The starting design was a 64-residue, three-helix minibinder against a bacterial Cupin 2 conserved barrel domain-containing protein.

Target sequence: MLETAFNLTQSEVKLVENVLNRDHIQINHMILNQGEALPEHYANSNVYMVVLKGNLNLTLEEETARDYTAGHLVEIPFNLKMNVRNISQPTLELMVIKAPHPDKYPGEQGKSV

Starting design: NNMTAEEVKEYVEVELPRLKLSYKQLQEEKEKFEKLYEEYKNTDPEKAEAAAKGIEYAEITMAS

Backbone model:
């Protein structure tokens, strides 16, 4: 076959899974139950979050948190601090796309090229 | 390796989130925590648990 299909895992518990790794793109799939969050961290590439289900509560840097419901695509530029939470819905389901693959994007703290 | 369980926990919960680690640096951190977990899983459950949280942090950050 010319195409490759990838299956997204269905889960009743928190899930972080890598779906695809290529030099030019990394694609991940995540499920957060209500009250769950990702740890605070910095974007190590340009990040694109697609909300498949629920409501993404997103804080970038020191800005006011914003909420994005299913059907939104949110672009988070490289090097921003982020906090990703599910505070209001039973399930938050995301595709998380990084382009380029983060191993191609230089690091920070004087280790970036 | 010379850290107490509480020191590992503080590093994972406080210091790591403040760092702007590259993908490669996160892989290196994950490997360090995996070794720490394996070393202490049967002898220091609190340190092993802190190391497991470090592994989780690195995996999530590499993916999000």
């Amino acid at each position: 076959m010319l195409e490759t299909a990838f299956n997204l895992t269905q889960s009743e518990v928190k899930l972080v899974e890598n779906v695809l790794n290529r030099d030019h793109i990394q694609i991940n799939h995540m499920i957060l139950n209500q009250g769950e969050a990702l740890p605070e961290h910095y974007a190590n590439s340009n990040v694109y979050m697609v909300v498949l289900k629920g409501n993404l509560n997103l804080t970038l840097e020191e800005e006011t948190a914003r909420d994005y419901t299913a059907g939104h695509l949110v672009e988070i530029p490289f090097n921003l601090k982020m906090n990703v939470r599910n505070i209001s819905q039973p399930t938050l389901e995301l595709m998380v796309i990084k382009a380029p693959h983060p191993d191609k994007y230089p690091g920070e703290q004087g280790k970036s090229v | 390796n010379n850290m107490t369980a509480e020191e590992v926990k503080e590093y994972v919960e406080v210091e790591l989130p403040r760092l702007k680690l590259s993908y490669k640096q996160l892989q290196e951190e994950k490997e360090k925590f995996e070794k720490l977990y394996e070393e202490y899983k049967n002898t220091d459950p609190e340190k092993a648990e802190a190391a497991a949280k470090g592994i989780e942090y690195a995996e999530i950050t590499m993916a999000s």

All structures and binding changes described here were computed, and none was checked by experiment.

The binder sat mainly on the end of helix 3. Its Glu56 formed a salt bridge with target Lys14, while Tyr57, Ile60 and Thr61 covered target Leu38, Pro39 and His41. The backbone of its last four residues hydrogen-bonded to target Gln26, Asn28, His41 and Lys98. At a second patch, binder Lys20, in the loop after helix 1, lay against target Tyr42, Asn79 and Glu108, and binder Tyr23 rested on target His101, Pro102 and Asp103. Below, residues belong to the binder unless marked as the target's.

## Step 1: Loop charges

L21R+S22D ranked worse than the starting design. Leu21 and Ser22 had only grazed target Asn44 and Gly107, respectively. The variant could not be placed reliably, so its contacts offered no explanation.

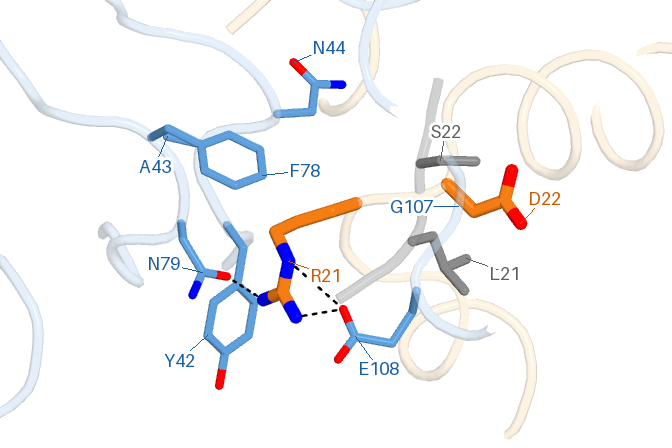
L21R+S22D near target Asn44 and Gly107, with old side chains gray, new ones orange and target residues blue. Here and below, any dashes link polar atoms that lie close in one sampled model; the text counts only contacts that most of the models share.

## Step 2: The last two residues

A63L+S64A left the ranking about the same and was not kept. Leu63 extended its packing from target Asn28 to Val16, Glu17 and Asn18, but Ala64 lost the hydrogen bonds to target His41, and Met62 its bond to target Gln26. Gains and losses may have cancelled.

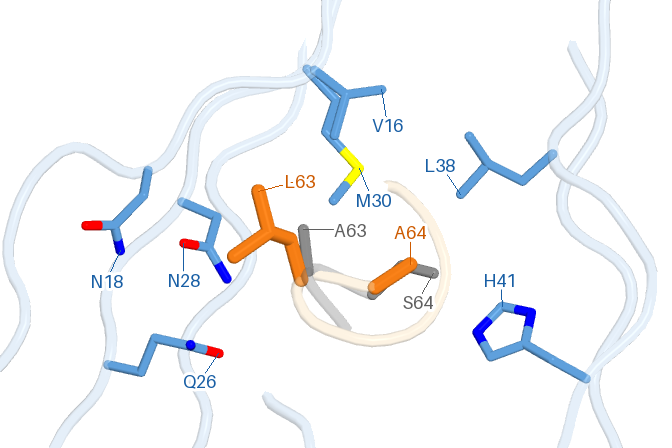
A63L+S64A beside target Val16, Asn28, Met30 and His41.

## Step 3: From the loop into helix 2

K20Q+Y23N+Q25E+L26P was predicted to impair binding severely. It replaced both packing residues of the second patch and put proline, which cannot donate a backbone hydrogen bond, into helix 2. Either could explain why no dependable pose emerged.

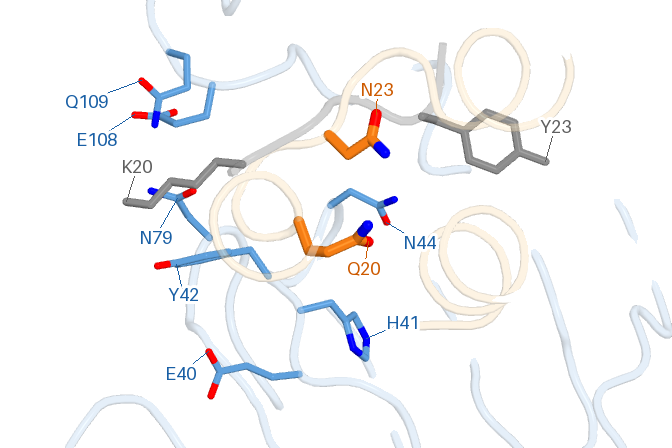
K20Q+Y23N laid onto the earlier pose, near target Tyr42, Asn79 and Glu108.

## Step 4: Both patches

R18E+Y23G+T61A+M62R ranked better and became the current lead. Gly23 traded tyrosine's packing for a backbone-to-backbone hydrogen bond with target Pro102, and the Lys24 backbone bonded to target Asp103, suggesting a closer approach. Arg62 lacked methionine's backbone bond to target Gln26 but formed a salt bridge with that same aspartate. Ala61 stayed on target His41 and added a backbone bond to target Asn44. Glu18 sat near the like charge of target Glu40, so not every mutation necessarily helped.

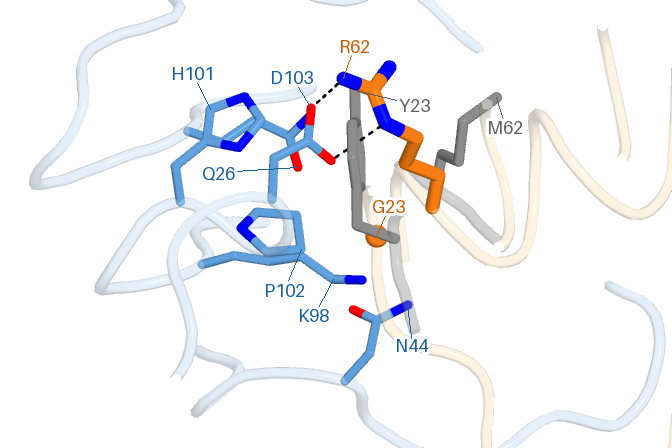
Y23G+M62R with target Lys98, Pro102 and Asp103.

## Step 5: Helix 3

Y57F+E59I was predicted to improve binding and was carried forward. Phe57 covered target Pro39 and His41 as tyrosine had, so the hydroxyl appeared dispensable. Ile59 brushed target Val16, where glutamate had made no lasting contact. A less polar surface may have suited this patch, though neither mutation was tested alone.

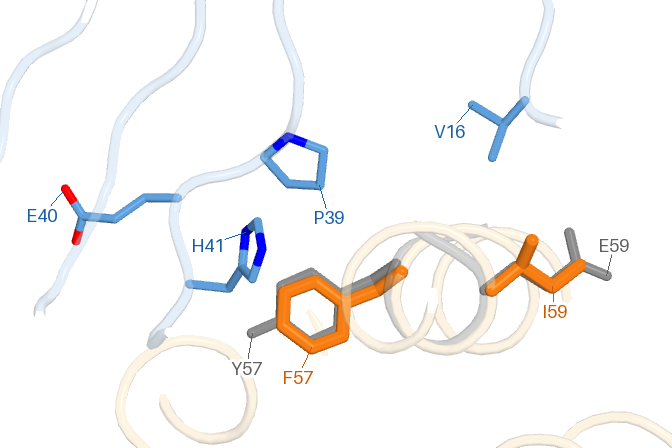
Y57F+E59I beside target Val16, Pro39 and His41.

## Step 6: Helix 2

Q25M+E29P ranked far worse than the current lead. Gln25 had hydrogen-bonded to the backbone of target Gly107 and Glu108, a role methionine's side chain cannot fill, and Pro29 probably distorted the helix. The variant's placement was uncertain.

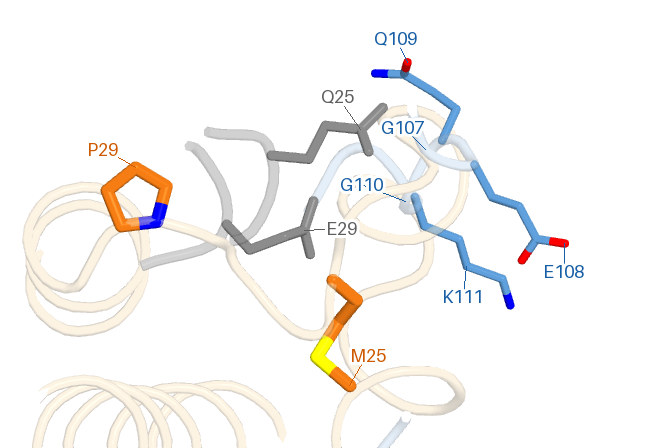
Q25M+E29P laid onto the earlier pose, near target Gly107, Glu108 and Lys111.

## Step 7: Two glutamates

E18Q+E29P also ranked far worse. Gln18 removed the charge near target Glu40, but the binder shifted: Lys20 left target Tyr42 and Asn79 and bonded to the backbone of target Val16, while Gly23 lost target Pro102. Proline, shared with the previous step, was the likelier cause.

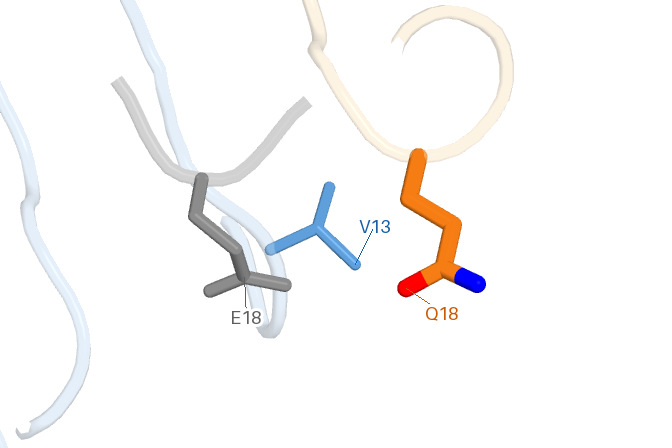
E18Q near target Val13, with the old binder laid onto the new pose.

## Step 8: Positions 33 and 64

F33L+S64T was predicted to impair binding. In helix 2, the smaller Leu33 lost phenylalanine's contact with target Val113. Thr64 packed against target Leu38 and His41 instead of Met30, without serine's hydrogen bonds to target His41 and Lys98. A new bond from Lys32 to target Ser112 apparently did not compensate.

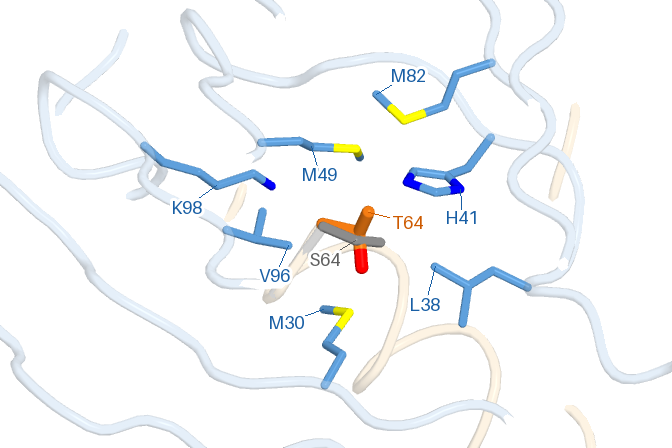
S64T among target Met30, Leu38, His41 and Lys98.

## Step 9: Nonpolar side chains

With L19V+K20F+E29V+I60F, the design ranked far worse. Val19 remained peripheral, while Phe20, Val29 and Phe60 found new packing, including target Phe78, Val113 and Val16, respectively. However, backbone hydrogen bonds from positions 20, 23, 61 and 64 disappeared. The bulky rings may have held the main chain out of position.

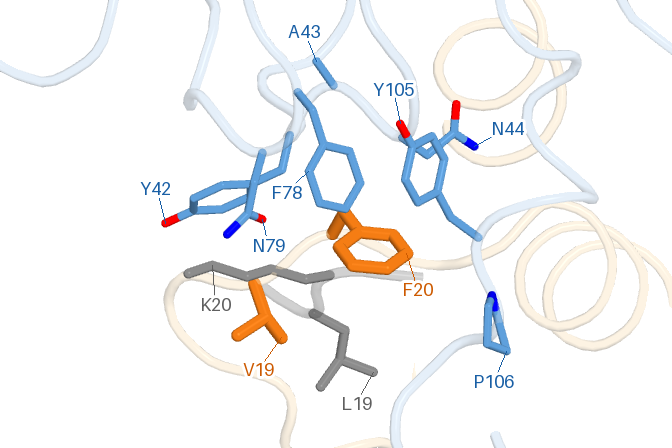
L19V+K20F near target Tyr42, Asn44 and Phe78.

## Step 10: The end of helix 3

I60L+A63S ranked worse. Leu60 exchanged target Leu38 for Val16, and Ser63 kept its backbone bond to target Asn28 but no longer packed there. Ala61 also lost its bond to target Asn44, suggesting that this stretch was sensitive to small changes in shape.

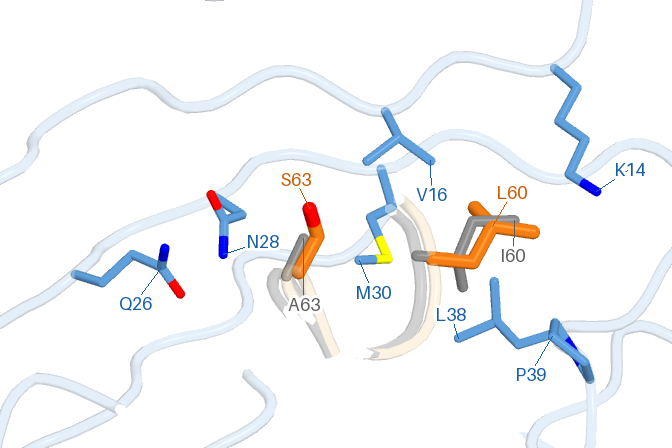
I60L+A63S beside target Val16, Asn28 and Leu38.

## Step 11: Positions 22 and 62

S22D+R62Y was predicted to impair binding. Tyr62 packed against and hydrogen-bonded to target Asp103 but could not supply arginine's salt bridge. Asp22 skimmed less of the target than serine had, and the bond from Ala61 to target Asn44 was lost. The missing charge pair was one plausible cause.

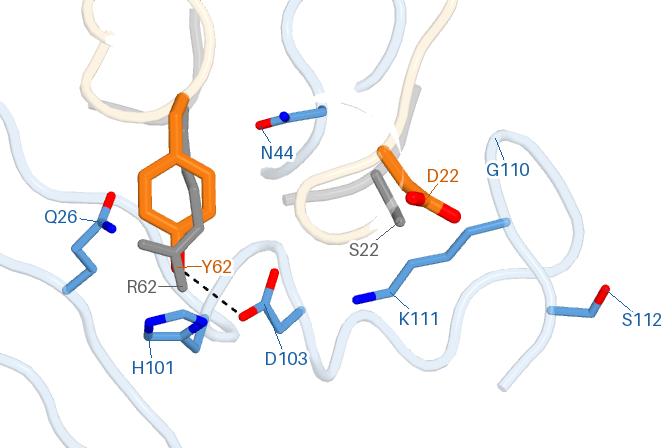
S22D+R62Y with target Asn44, His101 and Asp103.

## Step 12: Helix 1 and the C-terminal region

E18D+E56N+A63V+S64A ranked worse. Asp18 only grazed target Tyr42, and Asn56 gave up a faint contact with target Lys14. Val63 added packing on target Met30, but Ala64 lacked serine's bonds to target His41 and Lys98. S64A had been tolerated alongside Leu63, so the cost could not be assigned to it alone.

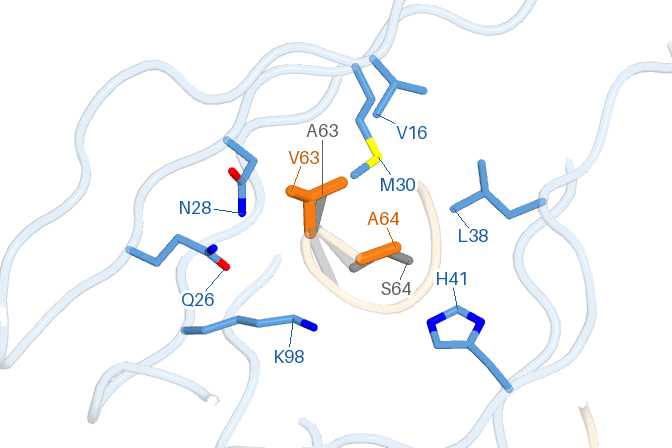
A63V+S64A near target Asn28, Met30 and His41.

## Step 13: The loop and position 57

For K20A+L21E+S22P+F57Y, the prediction was greatly impaired binding. No reliable pose was found. Alanine removed the long side chain lying on target Tyr42, Glu21 placed an acid where leucine had met target Glu108, and proline restricted the loop. These seemed likelier causes than restoring Tyr57, which earlier designs had accommodated.

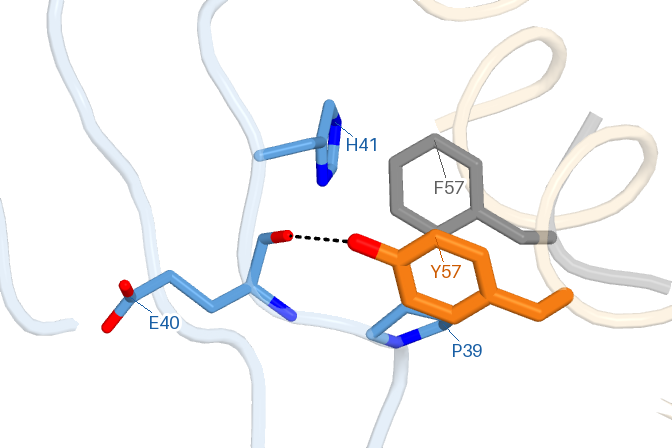
F57Y beside target Pro39, Glu40 and His41.

## Step 14: Methionines and helix charges

L19M+L21M+E31A+K53E ranked better and became the current lead. Flexible Met19 packed against target Lys111, where leucine had made only glancing contacts. Met21 exchanged packing on target Glu108 for a backbone bond to target Asn44. Helix 1 also gained contacts: Tyr11 with target Ser112, Pro17 with target Glu40, and a salt bridge from Glu18 to target Lys81. Positions 31 and 53 stayed off the interface, although indirect contributions remained possible.

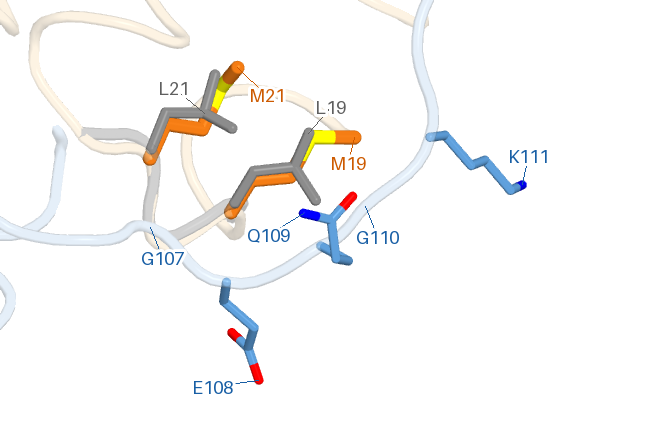
L19M+L21M alongside target Gly107 through Lys111.

## Step 15: Charged contacts and position 61

E15L+K20R+E56D+A61Y ranked worse than the new lead. Arg20 gained a salt bridge with target Glu108, and Tyr61 reached target Tyr42. However, neutral Leu15 and shorter Asp56 lost the bridges to target Lys111 and Lys14, and Glu18 lost its own to target Lys81. Phe57 also left target His41, perhaps crowded by Tyr61.

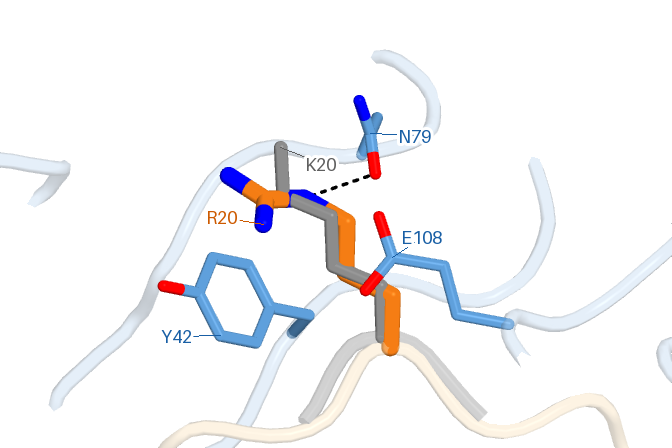
K20R with target Tyr42, Asn79 and Glu108.

## Step 16: Helix 2 and the chain's end

L26I+E29L+A61G+S64K was predicted to impair binding sharply. Leu29 could not reproduce glutamate's hydrogen bond to target Ser112, glycine removed the methyl group resting on target His41, and lysine was possibly too long for serine's site. Without a trustworthy pose, these explanations stayed tentative.

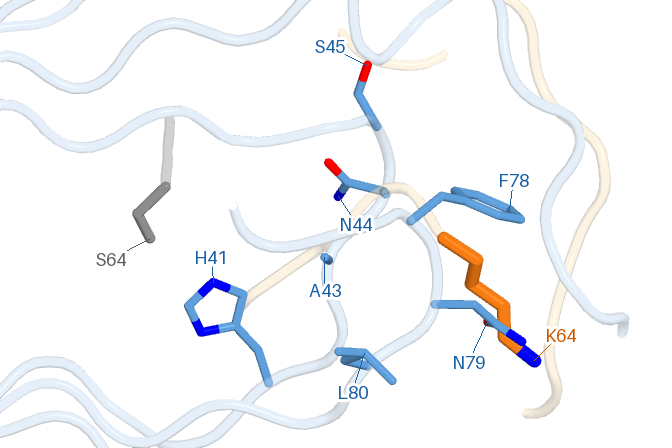
S64K laid onto the earlier pose, near target His41, Asn44 and Phe78.

## Step 17: Across the chain

M3Q+E15K+E29P+S64T ranked far worse, and its placement was unresolved. Met3 had hardly contacted the target, but Lys15 reversed the charge facing target Lys111. Pro29 again threatened helix 2, and Thr64 had earlier accompanied lost hydrogen bonds.

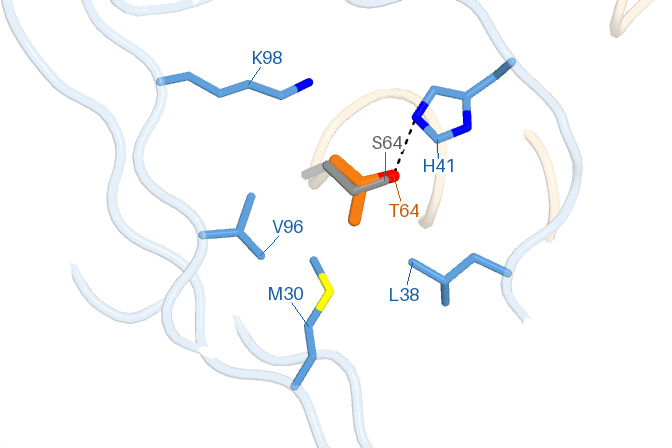
S64T beside target Met30, His41 and Lys98.

## The final design

The design from step 14 was best overall, combining the mutations of steps 4, 5 and 14. It ranked far better than the start, and its interface was predicted with confidence.

Final design: NNMTAEEVKEYVEVELPEMKMSGKQLQEEKAKFEKLYEEYKNTDPEKAEAAAEGIEFAIIARAS

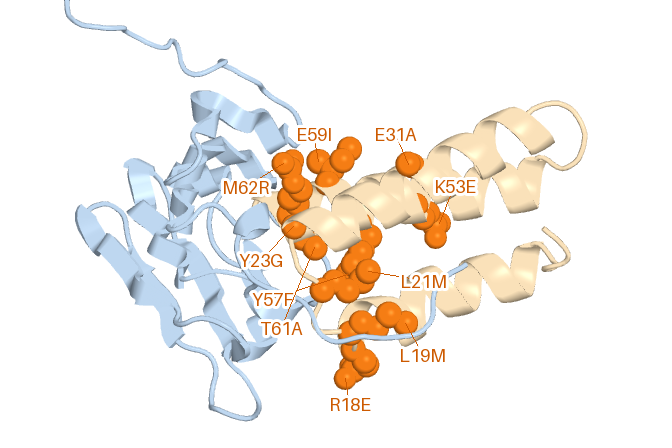
The final complex, with the target pale blue, the binder pale orange and side chains differing from the start as orange spheres.

## What the target wants

The predictions favored a helix 3 whose backbone could reach target Asn28, Asn44 and Lys98. That went with hydrophobic Phe57 and Ile60 over target Leu38, Pro39 and His41, small residues at 61 and 64, and a positive Arg62 facing target Asp103. Position 63 suited alanine, with leucine tolerated in one pairing.

At the second patch, they favored Lys20 along target Tyr42, flanked by methionines, and Gly23 against target Pro102. Glutamates at 15, 18 and 56 paired with target Lys111, Lys81 and Lys14. Aromatic Tyr11 and Phe33 and polar Gln25, Glu29 and Lys32 held the target's C-terminal tail.

The predictions disfavored variants with proline in helix 2, replacements of Lys20 or Glu29, or aromatic rings at 60 to 62. Extra packing generally failed to repay lost hydrogen bonds and salt bridges. Every step combined mutations, so these preferences for individual positions remain inferences.